Client: The target is Coenzyme PQQ synthesis D from Thermodesulfobacteriota.

Target sequence: MSWFSKRPPQPTIPRSEALNMVPVRNSGVQATSTPDGLVRLAYPLAIKPWFGRLAEKVNLWDQRPMIKRLELDEMGSFVWDRIDGQRSVRRIAGEFAAHYGLQPREAELSVTAFIKTIGQRGLIGLR

Starting minibinder: NFIRQNDYGGADKEMKARLNRLIDLFDKKMEEADTEFKRKLYKSLRKNFQRLVDALDEGADEYDLNKLFDEMRDELERIVEEYKAEQ

Here is the predicted structure of the unmutated complex.
């Protein structure tokens, strides 16, 4: 099988259905906090398997792992802290709305968009 | 978008450095190529690695880069299949 197999990234679910799903942090993501309470995430930058195999054969690619380091803002940190494998996206959005004084629809749009972003980047899964 | 800093540890800078070293190699291999197939292959590699570097300069995330990797694979596979068909 080619290194370039077209396996999809994390499963994609329509936004309207995602509200009932439960996000779970991927185990390869390490989380810490800044002194100001913001979440920092560290995770290996995944190299496509086909590229890794090619680079190894030609011995031209530096094989040292590259670690991506991401800092969330206050709202992102709030959401991340509630990704516990038990809260649905809807419940997280409700807590977000209550905390920031937002209309439920605004909170659902913002939280769902963020969940999609970090899901596409492989930081969480949805069950 | 809830992200304050997308790459505070400099992983994208290191990725660019690794890509640029290979671009330099592809340039040399393209100059040394003695067949049309080799020239076409290294030209494609050089072009696609430059696309990755440009995307990093524009703030591409992992999802964006993966799409570019998929496009590069498809192009490389096409070049190889055309060569096989000519044999």
């Amino acid at each position: 099988m080619s290194w370039f197999s077209k396996r999809p990234p994390q499963p994609t679910i329509p936004r309207s259905e995602a509200l009932n799903m439960v996000p779970v942090r991927n185990s390869g993501v390490q989380a810490t906090s800044t002194p100001d309470g913001l979440v920092r995430l560290a995770y290996p930058l995944a190299i496509k398997p086909w590229f890794g195999r090619l680079a190894e054969k030609v011995n031209l690619w530096d094989q040292r792992p590259m670690i991506k380091r991401l800092e969330l803002d206050e709202m992102g940190s709030f959401v991340w802290d509630r990704i516990d494998g038990q809260r649905s996206v809807r419940r997280i959005a409700g807590e977000f709305a209550a905390h920031y004084g937002l209309q439920p629809r605004e909170a659902e749009l913002s939280v769902t968009a963020f969940i999609k972003t970090i899901g596409q980047r492989g930081l969480i899964g949805l069950r | 978008n809830f992200i304050r800093q997308n790459d505070y540890g400099g992983a994208d800078k290191e990725m660019k450095a690794r890509l640029n070293r290979l671009i330099d190699l592809f340039d040399k291999k393209m100059e040394e190529a003695d067949t049309e197939f080799k020239r076409k292959l290294y030209k494609s590699l050089r072009k696609n690695f430059q696309r990755l570097v440009d995307a990093l300069d524009e703030g591409a995330d992992e999802y964006d880069l993966n799409k570019l990797f998929d496009e590069m694979r498809d192009e490389l596979e096409r070049i190889v299949e055309e060569y096989k068909a000519e044999q």

Consultant: All structures and outcomes here are computed predictions, and real binding may differ.

Client: p.Asp7Glu + p.Leu19Trp: good idea or bad idea for binding?

Consultant: Bad idea; predicted binding drops sharply. In the binder's opening loop, Asp7 rests against target Lys68, whereas Glu7 only grazes target Arg69. In helix 1, the bulkier Trp19 trades target Trp61 for Met66. Binder Tyr8 also loses its backbone hydrogen bond to target Arg69, so the loop may be dislodged. The starting design remains the parent.

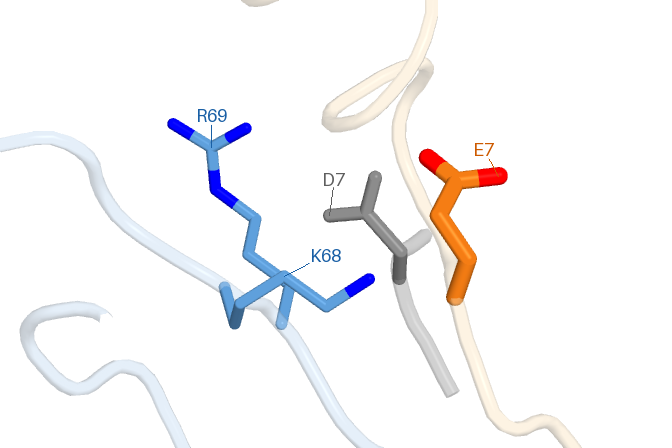
The p.Asp7Glu site with target Lys68 and Arg69, showing the old side chain in gray, the new in orange and target residues in blue. In every panel, a dashed line is a polar contact in that particular model; the text goes by what most predictions agree on, which may be fewer bonds.

Client: Is the p.Lys28Arg + p.Leu45Phe mutant worse at binding than the parent?

Consultant: No, it is predicted to be better, and becomes the parent. Binder position 28 makes no lasting target contact with either residue. In helix 2, Leu45 makes none either, but Phe45 reaches target Leu54. The larger ring plausibly adds hydrophobic burial, though the mutations aren't tested separately.

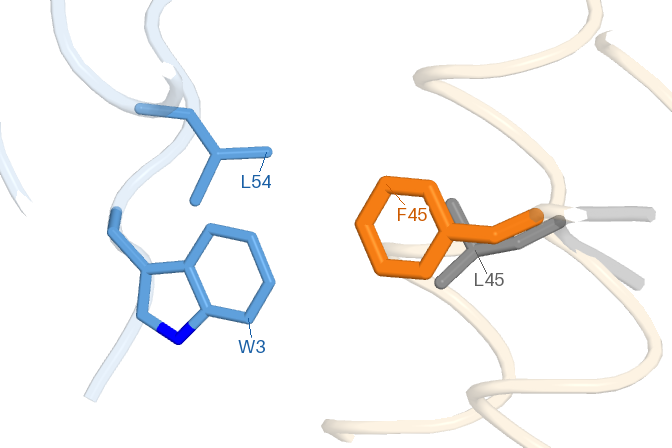
The p.Leu45Phe site with target Trp3 and Leu54.

Client: What's the likely effect of p.Leu22Arg + p.Val80Lys?

Consultant: Likely a loss in binding, so the parent stays. Binder Leu22 lies against target Trp61; Arg22 instead touches target Leu60 and hydrogen-bonds to the backbone there and at Asn59. In helix 3, Lys80 gives up Val80's contact with target Trp3. The new hydrogen bonds apparently don't repay replacing hydrophobic side chains with charged ones.

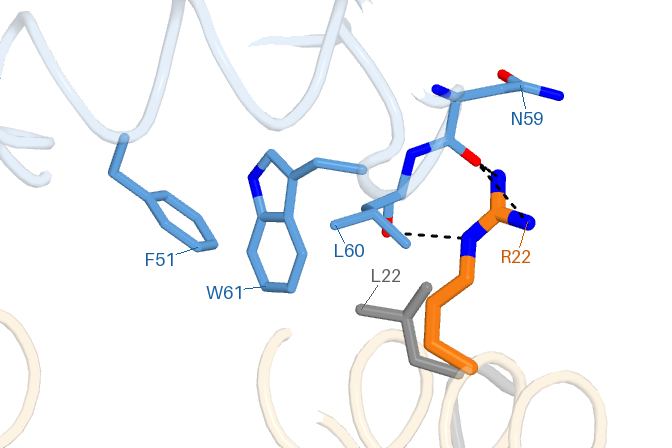
The p.Leu22Arg site with target Phe51, Asn59, Leu60 and Trp61.

Client: Is p.Asp61Ser + p.Arg73Glu a good idea or a bad one?

Consultant: A bad one; modelled binding falls steeply. Binder Asp61, in the loop before helix 3, sits against target Arg121, while Ser61 merely brushes target Gln120. Glu73 hydrogen-bonds to target Trp50 but loses Arg73's contacts with target Phe4 and Ser5. Removing the acid beside an arginine could hurt, as could the charge reversal.

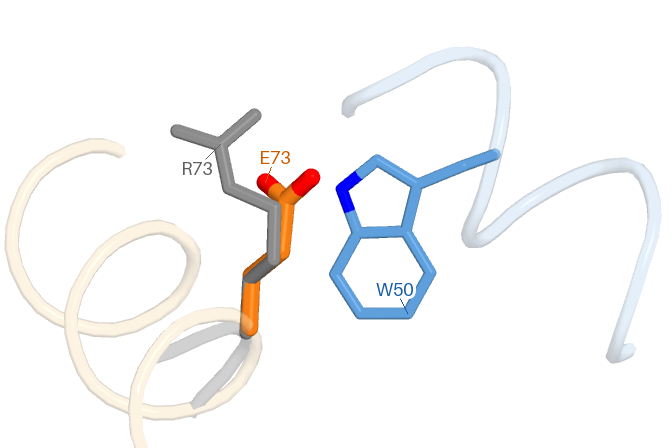
The p.Arg73Glu site with target Trp50, the old binder overlaid on the new pose.

Client: Does p.Glu81Asp + p.Lys84Ser bind worse than the parent?

Consultant: No, it is predicted to be equivalent, and the parent is kept. Near the end of binder helix 3, Glu81 skims target Ser2 and Lys84 hydrogen-bonds to the backbone of target Met1. The shorter replacements keep neither contact, suggesting that this tip of the target contributes little.

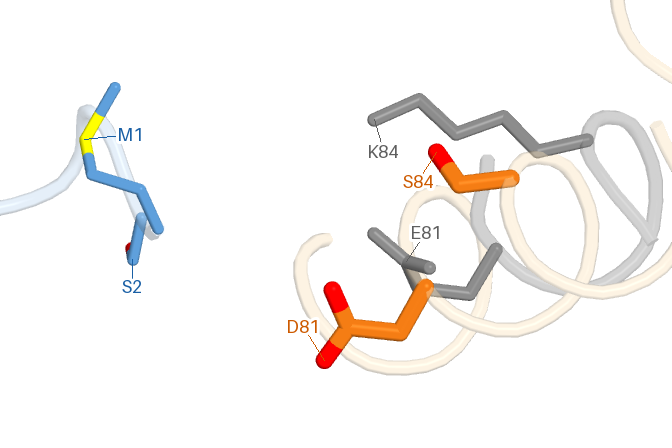
The p.Lys84Ser and p.Glu81Asp sites with target Met1 and Ser2.

Client: What would you expect from p.Met15Leu + p.Leu25Tyr?

Consultant: Likely a gain in binding, and both mutations carry forward. In binder helix 1, Leu15 keeps methionine's contacts with target Trp61 and Met66 and adds target Leu45. Tyr25 lies against target Leu60, as leucine does. Branched leucine may fit that hydrophobic patch more snugly, but tyrosine's broader face could contribute too.

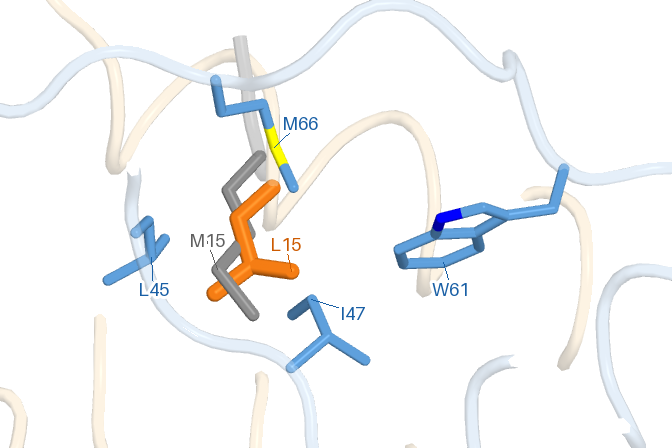
The p.Met15Leu site with target Leu45, Ile47, Trp61 and Met66.

Client: p.Asp7Trp + p.Glu62Gln + p.Tyr63Pro + p.Glu81Gln: good idea or bad?

Consultant: Bad idea; predicted binding drops. At the start of binder helix 3, Glu62 forms a salt bridge with target Arg121 and a hydrogen bond with target Tyr43. Neutral Gln62 loses both and turns to target Ala46. Binder Trp7 leaves target Lys68 for Arg40 and Arg69 through Glu71, where binder Tyr8 sits in the parent. Pro63 still touches target Gln120, and position 81 stays clear. The lost charge is one plausible cause.

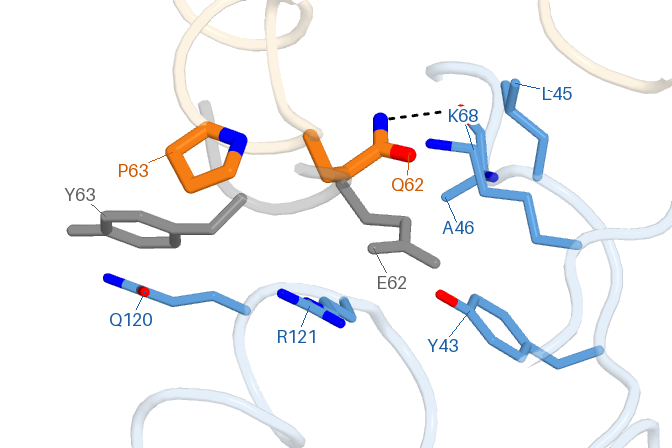
The p.Glu62Gln and p.Tyr63Pro sites with target Tyr43, Leu45, Ala46, Lys68, Gln120 and Arg121.

Client: Is p.Gln5Leu + p.Ala11Asp + p.Phe45Leu + p.Tyr63Phe worse than the parent?

Consultant: Yes, far worse in the prediction. Binder Gln5 pairs its backbone with target Glu71, but Leu5 settles among target Leu70, Leu72, Phe114 and Thr117. Asp11 moves from target Lys68 to Met66 and Ile67, and binder Phe2 loses its backbone bond to target Asp73, so the opening loop seems to slip along the target strand. Binder Leu45 hardly reaches target Leu54, while Phe63 stays against target Gln120.

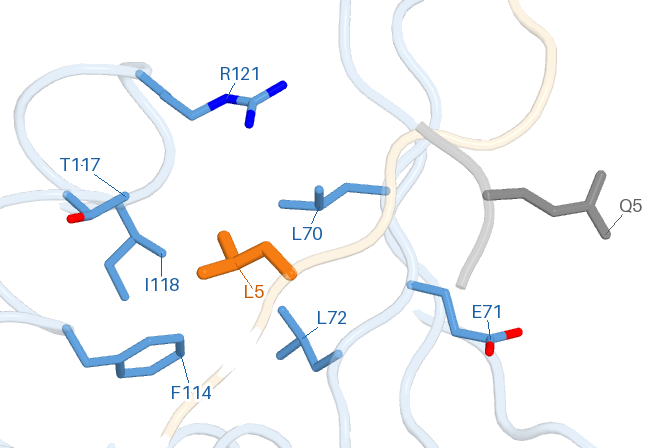
The p.Gln5Leu site with target Leu70, Glu71, Leu72, Phe114 and Thr117, the old binder overlaid on the new pose.

Client: What's the likely effect of p.Ile3Arg + p.Ala11Glu + p.Arg21Phe + p.Glu62Asp?

Consultant: Likely a large loss in binding. The mutant has no reliable predicted placement, so its contacts can't be read. In the parent, binder Ile3 touches target Leu70, Ala11 touches target Lys68, and Arg21 has no regular partner. Arginine may suit the leucine poorly, and Asp62 may be too short to reach target Tyr43 and Arg121, but both are guesses.

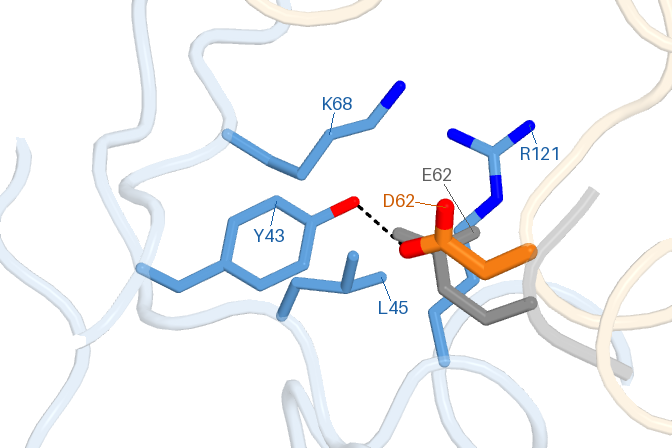
The p.Glu62Asp site with target Tyr43, Leu45, Lys68 and Arg121.

Client: Good idea or bad idea: p.Arg18Asn + p.Phe49Tyr?

Consultant: Bad idea; binding is expected to weaken. From binder helix 1, Arg18 lies along target Trp61 and Met66, forms a salt bridge with target Asp62 and hydrogen-bonds to that loop's backbone. Asn18 keeps only Trp61. Binder Tyr49 retains phenylalanine's contact with target Phe51, so the shorter, uncharged residue at 18 is the likelier cause.

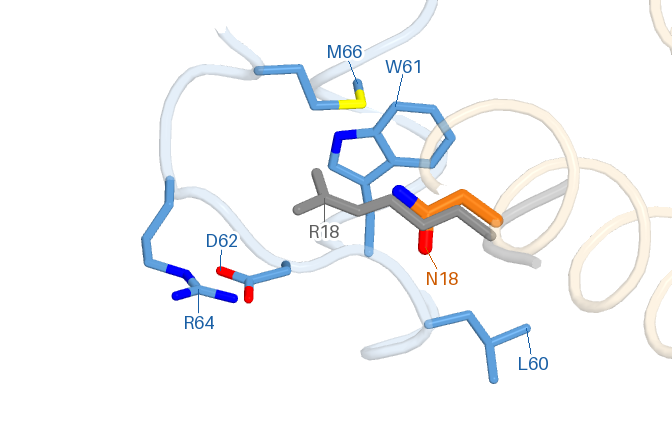
The p.Arg18Asn site with target Leu60, Trp61, Asp62, Arg64 and Met66.

Client: Is the p.Arg18Gln + p.Arg21Ser + p.Phe69Met + p.Asp74Arg mutant a weaker binder than the parent?

Consultant: Yes, it is predicted to be much weaker. Binder Gln18 keeps target Trp61 and a bond to Asp62's backbone, but loses the salt bridge and Met66. In helix 3, Met69 keeps target Lys48 and Phe51 but exchanges Trp50 for Ile47. Binder Ser21 only skims target Leu60, and position 74 has no lasting contact either way. The changes at 18 and 69 may both cost binding.

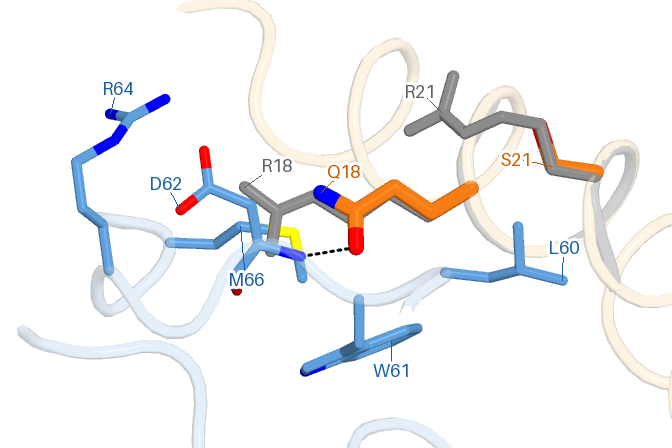
The p.Arg18Gln and p.Arg21Ser sites with target Leu60, Trp61, Asp62, Arg64 and Met66.

Client: What is p.Phe49Leu + p.Leu52Met + p.Lys67Ala + p.Phe69Leu likely to do?

Consultant: Likely improve binding, which makes this mutant the parent. Binder Leu49 still meets target Phe51, and Leu69 still meets target Lys48, Trp50 and Phe51. Positions 52 and 67 stay off the interface. Binder Leu19 now reaches target Phe51, Leu22 reaches target Ala55, and Asn66 bonds to target Ala46's backbone. Smaller side chains may let the helices settle closer, though no single mutation can be credited.

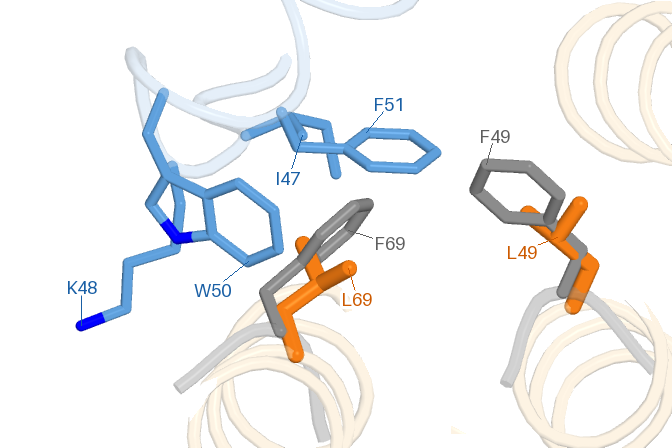
The p.Phe69Leu and p.Phe49Leu sites with target Ile47, Lys48, Trp50 and Phe51.

Client: p.Gln5Leu + p.Asp7Arg + p.Phe45Leu + p.Asn66Phe: good or bad for binding?

Consultant: Bad; predicted binding drops sharply. In binder helix 3, Asn66 hydrogen-bonds to the backbone of target Ala46 and Lys48; Phe66 touches both but cannot make those bonds. Arg7 leaves target Lys68, perhaps repelled by the like charge, and Leu45 nearly loses target Leu54. Leu5 keeps its backbone pairing with target Glu71, but binder Tyr8 loses its pairing with target Arg69.

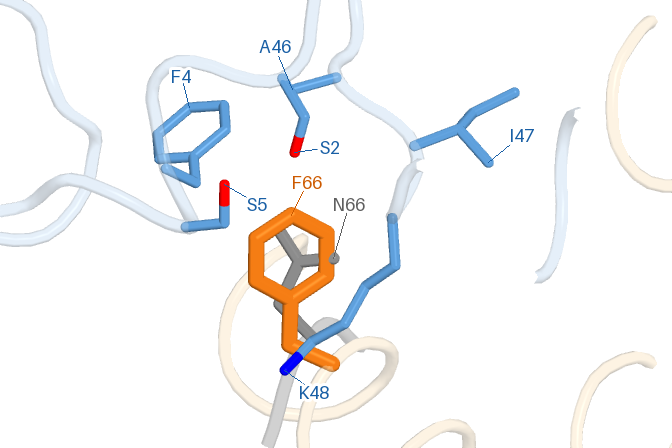
The p.Asn66Phe site with target Ser2, Phe4, Ser5, Ala46, Ile47 and Lys48.

Client: Does p.Ile3Leu + p.Tyr8Trp + p.Arg18Lys + p.Leu69Ala bind worse than the parent?

Consultant: Yes, far worse by prediction. Binder Leu3 only brushes target Leu70, which isoleucine rests against, and Trp8 keeps tyrosine's contacts except target Glu71. Lys18 forms a salt bridge with target Asp62 but lacks arginine's bond to target Arg64's backbone. Ala69 keeps target Trp50 while losing Lys48 and Phe51, possibly leaving a gap. Several of these losses may add up.

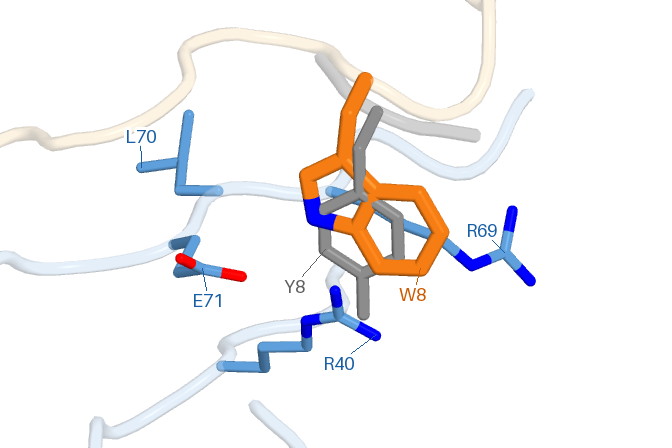
The p.Tyr8Trp site with target Arg40, Arg69, Leu70 and Glu71.

Client: What's the likely effect of p.Asn6Ile + p.Arg18Pro?

Consultant: Likely a large loss in binding. Binder Ile6 touches target Arg121 but loses asparagine's hydrogen bond to it and the contact with target Leu70. Of Arg18's target partners, Pro18 retains only Trp61. Proline also lacks the backbone hydrogen a helix needs, so it may distort binder helix 1.

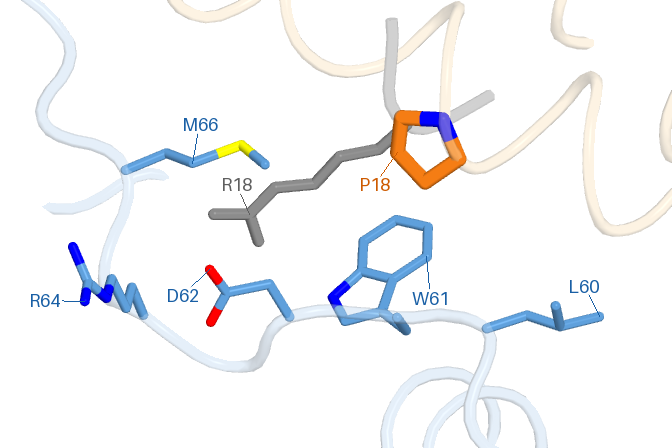
The p.Arg18Pro site with target Leu60, Trp61, Asp62, Arg64 and Met66.

Client: Is p.Gln5Tyr + p.Phe45Trp a good idea or a bad one?

Consultant: Neither, really. Predicted binding holds steady, and the parent stays. Binder Tyr5 preserves the backbone bond to target Glu71 and also leans on that residue. Trp45 keeps target Leu54 and adds Phe51. Both positions seem to have room for a large ring, without evident benefit from the extra contact.

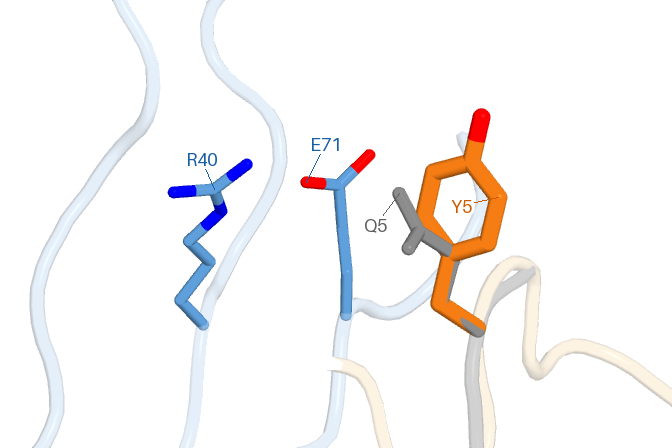
The p.Gln5Tyr site with target Arg40 and Glu71.

Client: Is the p.Ile3Met + p.Leu69Trp mutant worse than the parent?

Consultant: Yes, its modelled binding is far worse. Binder Met3 touches target Leu70 as isoleucine does, though binder Asn6 loses that contact. Trp69 trades target Trp50 for Ile47, and binder Asn66 no longer rests against target Lys48. Tryptophan may be too bulky here, but these modest shifts don't fully explain so large a drop.

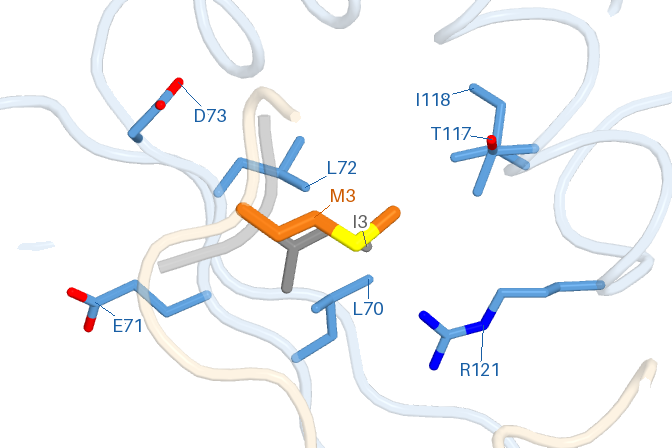
The p.Ile3Met site with target Leu70, Glu71, Leu72, Asp73, Thr117, Ile118 and Arg121.

Client: What would you expect from p.Asp61Tyr + p.Glu62Trp?

Consultant: Likely a large loss in binding. Binder Tyr61 stays against target Arg121 and adds a hydrogen bond. Trp62, however, touches only target Leu45 and Ala46, giving up glutamate's salt bridges to target Lys68 and Arg121 and its hydrogen bond to Tyr43. This positive patch appears to prefer acids to aromatic rings.

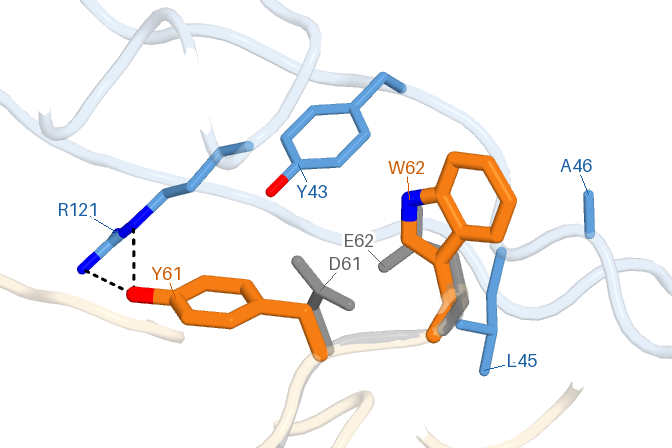
The p.Glu62Trp and p.Asp61Tyr sites with target Tyr43, Leu45, Ala46 and Arg121, the old binder overlaid on the new pose.

Client: Which design is best overall?

Consultant: The current parent, carrying p.Met15Leu + p.Leu25Tyr + p.Lys28Arg + p.Leu45Phe + p.Phe49Leu + p.Leu52Met + p.Lys67Ala + p.Phe69Leu. It is predicted to bind far better than the starting design, with a confidently modelled interface.

Final sequence: NFIRQNDYGGADKELKARLNRLIDYFDRKMEEADTEFKRKLYKSFRKNLQRMVDALDEGADEYDLNALLDEMRDELERIVEEYKAEQ

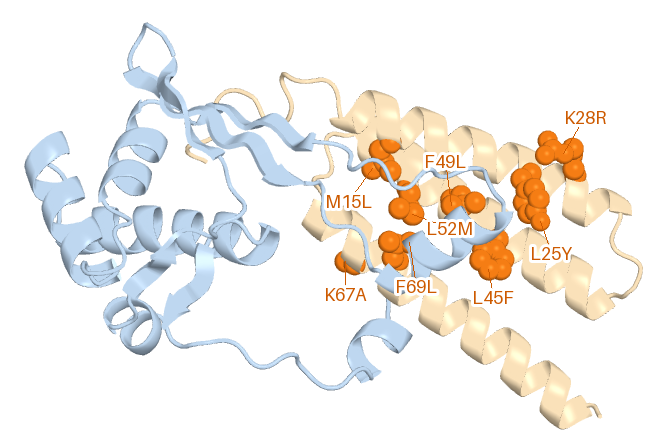
The final complex, with the target in pale blue, the binder in pale orange and side chains that differ from the start as orange spheres.

Client: So what does this target want from a binder?

Consultant: The predictions favor an opening loop whose backbone pairs with target Arg69, Glu71 and Asp73, with binder Phe2 against target Met75, Phe96 and Phe114, and Ile3 against target Leu70.

They favor well-fitted hydrophobic side chains over target Trp50, Phe51, Leu54, Leu60 and Trp61: leucines at binder positions 15, 19, 22, 49 and 69, and aromatic rings at 25 and 45. For polar contacts, they favor binder Arg18 at the loop around target Asp62, Asp61 and Glu62 beside target Arg121, Asp7 by target Lys68, and Asn66 against the backbone of target Ala46 and Lys48.

Mutations always come in groups here, so individual assignments are inferences. Still, the predictions argue against shifting the opening loop, removing those acids, replacing Arg18, putting a charge at binder position 22, or making position 69 very small or very large.